# Mutations in a nanobody modelled against YbaQ

The nanobody covered a largely helical surface of the putative HTH-type transcriptional regulator YbaQ, where hydrophobic side chains lay among acidic and polar ones, bordered by loops. All structures and outcomes described here came from computation, and none was checked by experiment.

Target sequence, possibly a single domain: MLMHNPPHPGEVLRELCLEPLGLTVTAAAEALGVSRKTLSAVLNGKAGISPEMAIRLSIAFDTSAESWMNQQSQYELWHAEQHRNELNVKKLVAA

Starting nanobody: EVQLVESGGGVVQPGGSLRLSCVASRIIFSISIMAWYRQTPGNQRDWLATIFDTGKTHYADSVKGRFTVSRDNAKNTVYLQMNSLRPEDTALYYCRDVNGGYWGQGTLVTVSS

Positions were numbered sequentially along each chain, without an antibody numbering scheme. All mutations were in the nanobody, and each variant was compared with the working design, the best one up to that point.

## I31H, F52L and V98K

I to H at position 31, F to L at position 52 and V to K at position 98 together caused a large predicted loss. I31 had contacted target S67 and N70, F52 target L16 and T63, and V98 target E15 and L16. The variant could not be placed reliably, and no single mutation could be blamed.

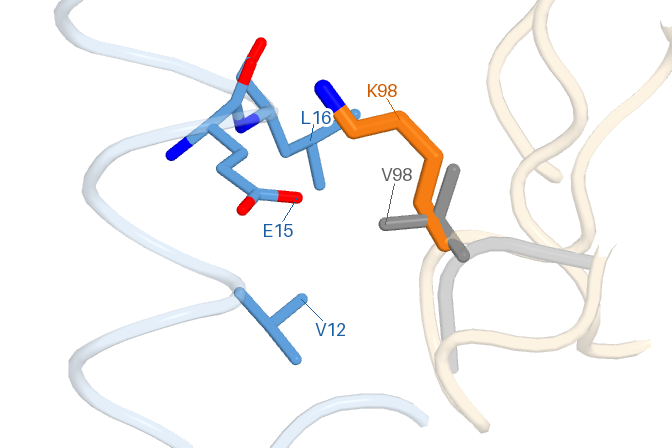
V to K at position 98 near target V12, E15 and L16, with the old side chain gray, the new one orange and target residues blue. These views use one predicted model apiece and draw its polar contacts as dashes; the text follows the consensus of the predictions, so the two can differ.

## I27M

I to M at position 27, in CDR1, gave a predicted loss. The isoleucine had only grazed target M1, and the methionine variant had no dependable binding mode. So faint a contact did not explain the result.

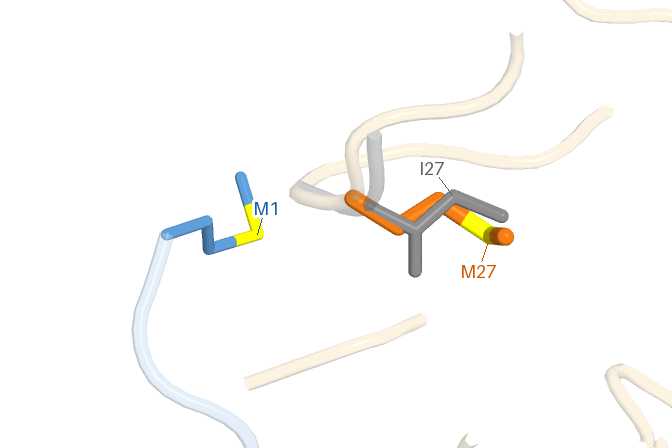
I to M at position 27, beside target M1.

## I33P

A predicted loss followed I to P at position 33. This CDR1 isoleucine had rested against target L16, and with proline the complex became uncertain. Proline may have shortened the hydrophobic reach or distorted the backbone.

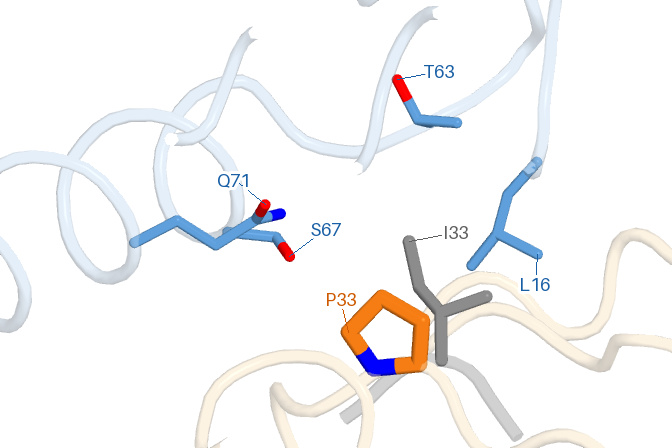
I to P at position 33, with target L16, T63, S67 and Q71.

## I27V

I to V at position 27 produced a predicted loss, again without a reliable placement. Since neither a flexible nor a smaller replacement served, isoleucine may have mattered more for the shape of CDR1 than for its marginal contact with target M1.

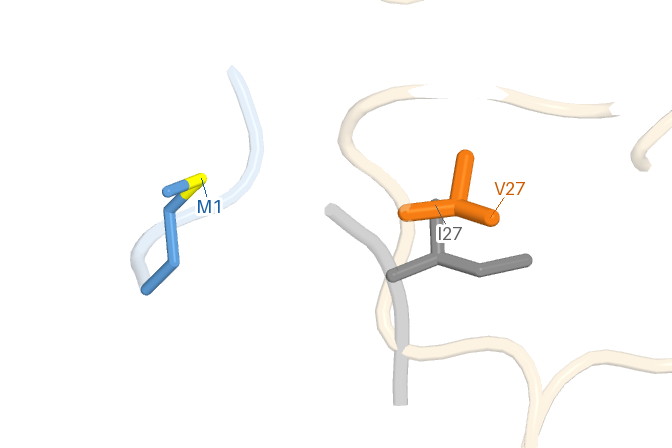
I to V at position 27, beside target M1.

## Y102V

For Y to V at position 102, the result was a predicted loss. The CDR3 tyrosine had hydrogen-bonded to the backbone of target H4. The new complex was uncertain, but valine's short, nonpolar side chain could not have made such a bond.

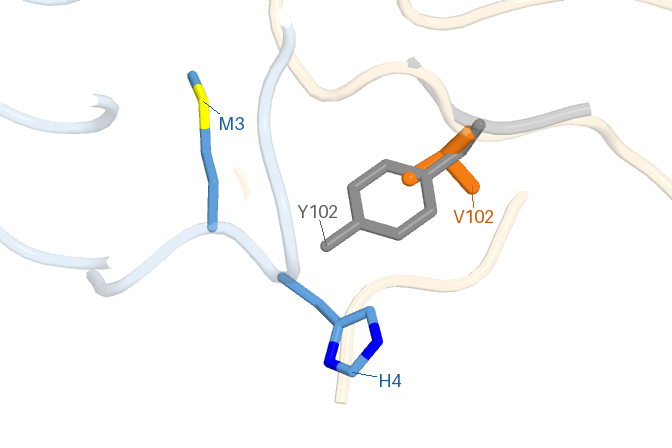
Y to V at position 102, with target M3 and H4.

## Y102K

Y to K at position 102 also brought a predicted loss and an unresolved binding mode. Lysine can donate hydrogen bonds, so tyrosine's rigid ring may have been needed to position its hydroxyl at target H4.

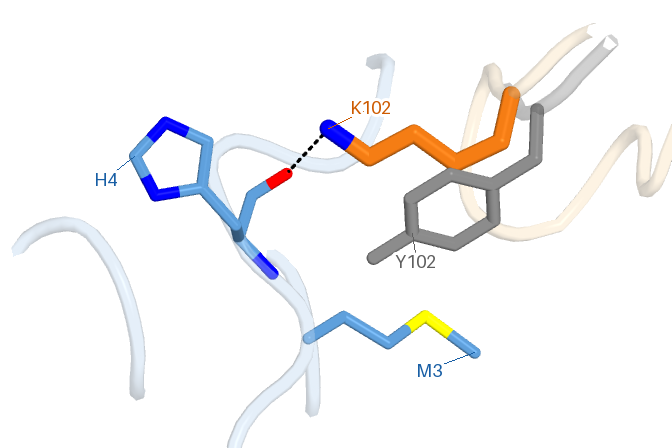
Y to K at position 102, with target M3 and H4.

## I28N, I31N and I33W

I to N at position 28, I to N at position 31 and I to W at position 33 yielded a predicted gain, and this variant became the working design. Where I33 had met only target L16, W33 lay against target V12, T63, S67, W68 and Q71 and hydrogen-bonded to S67. A broad indole with an NH donor plausibly suited this mixed surface.

N28 lost the faint touch on target M1, and N31 merely brushed target S67, giving up the backbone hydrogen bond and the contact with target N70. Nearby, nanobody W47 reached target L16 and F52 reached target C17, while CDR3 lost some contact with target E15 and Q71. The contacts pointed to tryptophan, but its effect was not isolated.

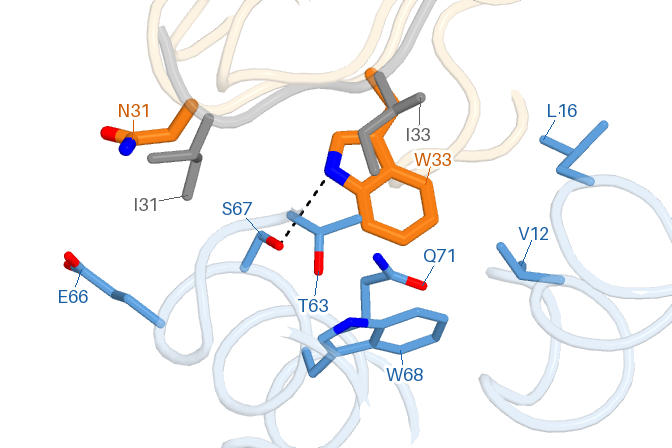
I to W at position 33 and I to N at position 31, with target V12, L16, T63, E66, S67, W68 and Q71.

## M34W, D53T and H58L

Combining M to W at position 34, D to T at position 53 and H to L at position 58 led to a predicted loss. Neither residue at position 34 engaged the target steadily. T53 lacked the aspartate's hydrogen bond to target S64. H58 had bonded to the backbone of target L16 and leaned on target P20 and L21, whereas L58 only skimmed L16. Nanobody W33 also lost its bond to target S67. The missing polar contacts offered a likely, though shared, explanation.

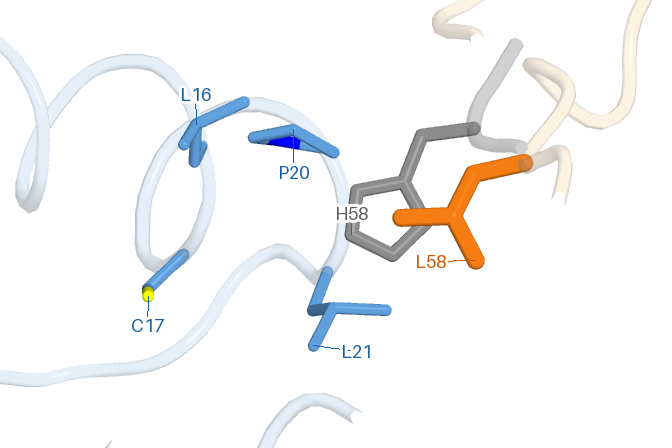
H to L at position 58, with target L16, C17, P20 and L21.

## N28G

N to G at position 28 left the prediction essentially unchanged. Neither residue made lasting contact with the target, and the working design kept asparagine.

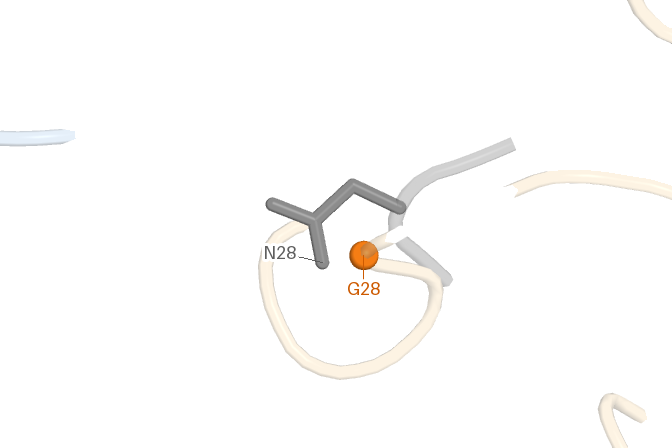
N to G at position 28, with no target residue close enough to be drawn.

## F52L

Made alone, F to L at position 52 resulted in a predicted loss. Leucine kept the contact with target T63 but no longer reached target C17. Nanobody D53 and T54 lost their hydrogen bonds to target S64 and D62, although K56 gained a salt bridge to D62. The ring may have braced CDR2 against this target loop.

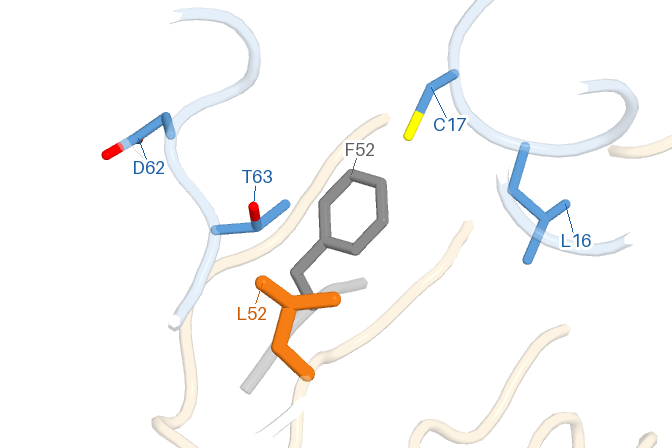
F to L at position 52, with target L16, C17, D62 and T63.

## N31Y, R96G and Y102W

N to Y at position 31, R to G at position 96 and Y to W at position 102 amounted to a predicted loss. Y31 improved on asparagine's light touch, meeting target E66 and making a backbone hydrogen bond to target S67. However, glycine removed the salt bridge to target E15, and W102 exchanged tyrosine's contact with target H4 for a glancing one with target M3. These CDR3 losses may have outweighed the added contacts.

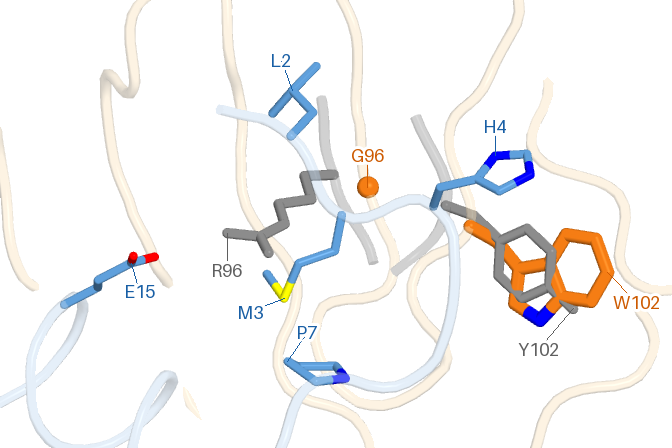
Y to W at position 102 and R to G at position 96, with target L2, M3, H4, P7 and E15.

## F52P

F to P at position 52 incurred a predicted loss. Proline held neither target C17 nor T63, and nanobody H58 lost its contacts with target L16 and P20. As with leucine, removing the aromatic ring appeared to loosen neighbouring residues.

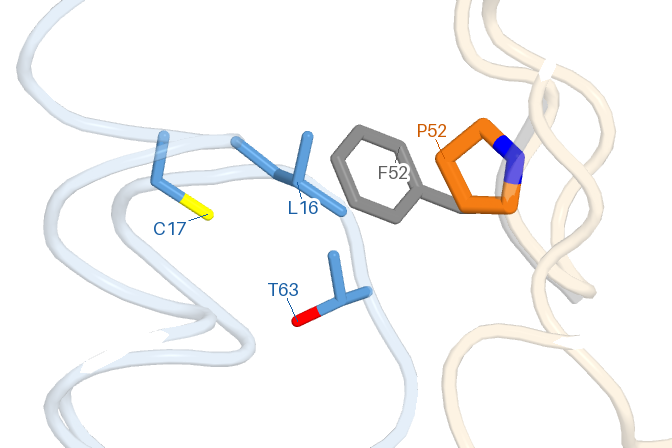
F to P at position 52, with target L16, C17 and T63.

## N28L

With N to L at position 28 came a predicted loss, although neither residue steadily touched the target. Nanobody W33 lost its hydrogen bond to target S67 and W47 its contact with target L16, while D53 and N99 gained hydrogen bonds. Any effect was presumably indirect, and the contacts did not settle it.

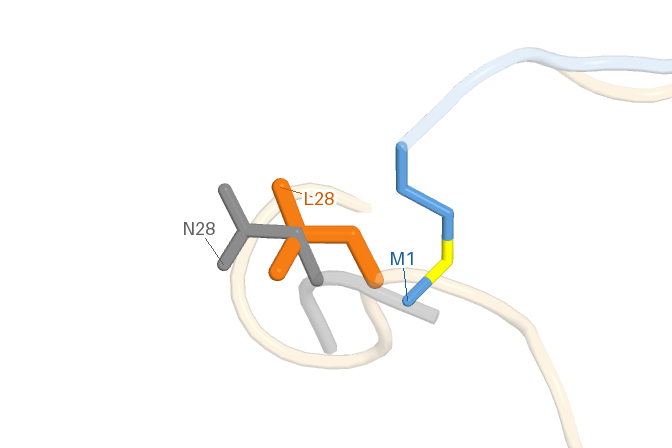
N to L at position 28, with target M1.

## T50V

T to V at position 50 delivered a predicted gain and was carried forward. Both CDR2 residues touched target L16 only lightly, so the contacts did not explain the improvement. Replacing a hydroxyl with a methyl group may have better suited the neighbouring leucine.

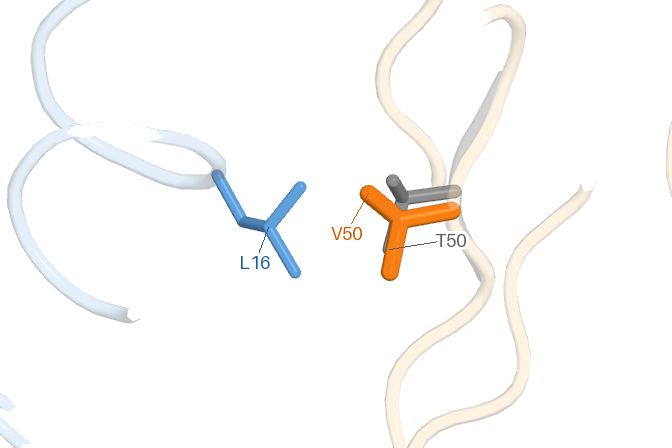
T to V at position 50, beside target L16.

## V98P

A predicted gain accompanied V to P at position 98, which entered the working design. Proline retained valine's contact with target L16 but not that with target V12. Nanobody W33 now reached target L16 and C17, and D53 added a hydrogen bond to the backbone of target S64. A stiffer CDR3 may have helped the tryptophan settle.

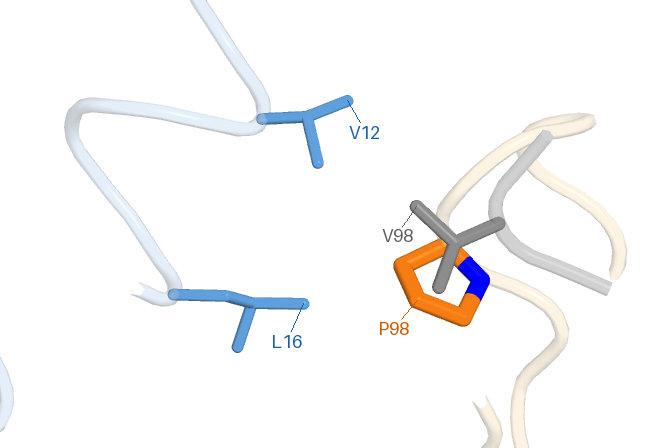
V to P at position 98, with target V12 and L16.

## N31I

N to I at position 31 restored the starting residue for a predicted gain, and was kept. Asparagine had only brushed target E66, S67 and N70. Isoleucine lay against E66 and N70 and recovered the backbone hydrogen bond to S67, possibly because its branched side chain seated the loop more firmly.

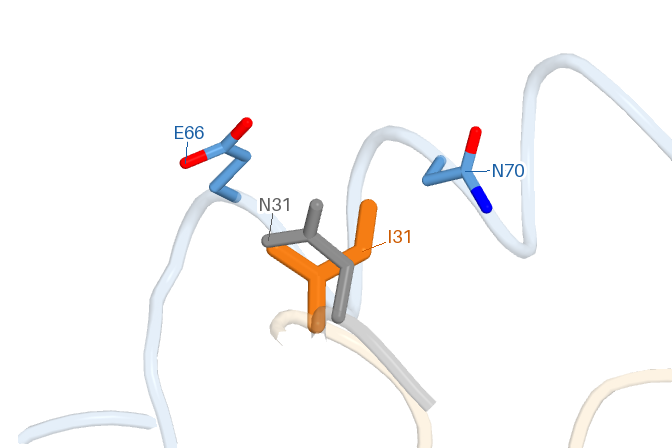
N to I at position 31, with target E66 and N70.

## D53T

On its own, D to T at position 53 caused a large predicted loss. Aspartate had hydrogen-bonded to both the side chain and the backbone of target S64, and the variant had no trustworthy placement. Threonine had also missed the S64 bond in the earlier combination, suggesting that a shorter, neutral side chain could not replace the carboxylate.

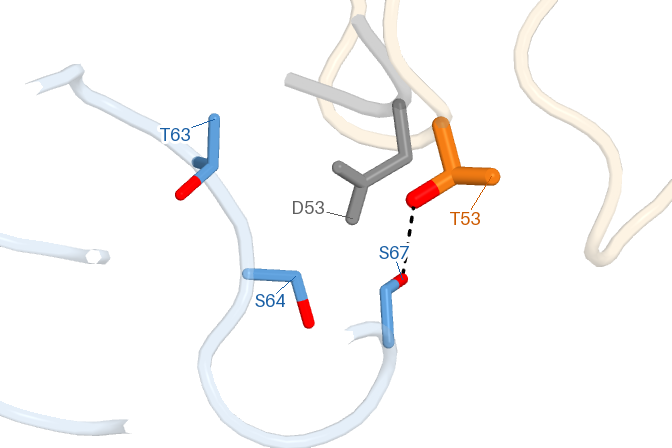
D to T at position 53, with target T63, S64 and S67.

## The best design and what the target favors

The best design carried N28, W33, V50 and P98. It showed a large predicted gain over the start, with a confidently modelled interface.

Final nanobody: EVQLVESGGGVVQPGGSLRLSCVASRINFSISWMAWYRQTPGNQRDWLAVIFDTGKTHYADSVKGRFTVSRDNAKNTVYLQMNSLRPEDTALYYCRDPNGGYWGQGTLVTVSS

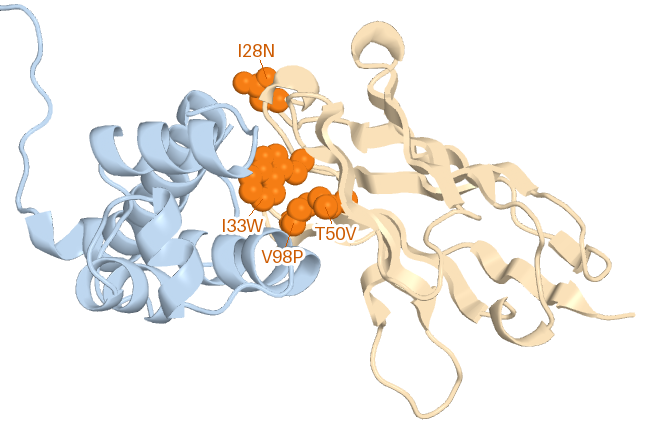
The final complex, with the target pale blue, the nanobody pale orange and side chains that differ from the start as orange spheres.

The predictions favored hydrophobic coverage of target L16 and its neighbours by nanobody W33, W47, V50 and P98, with an aromatic F52 against target C17 and T63 and a branched I31 against target E66 and N70. Around this core, they favored aspartate at position 53 for target S64 and tyrosine at position 102 for the backbone of target H4. Nanobody R96 paired with target E15 and H58 lay against target L21, though neither was varied alone. Nanobody T54 and N99 added hydrogen bonds to target D62 and Q71.

The models argued against threonine at position 53, leucine or proline at 52, proline at 33 and any of the tested replacements for Y102. At the edge of the interface, they favored keeping I27 and using asparagine or glycine, rather than leucine, at position 28.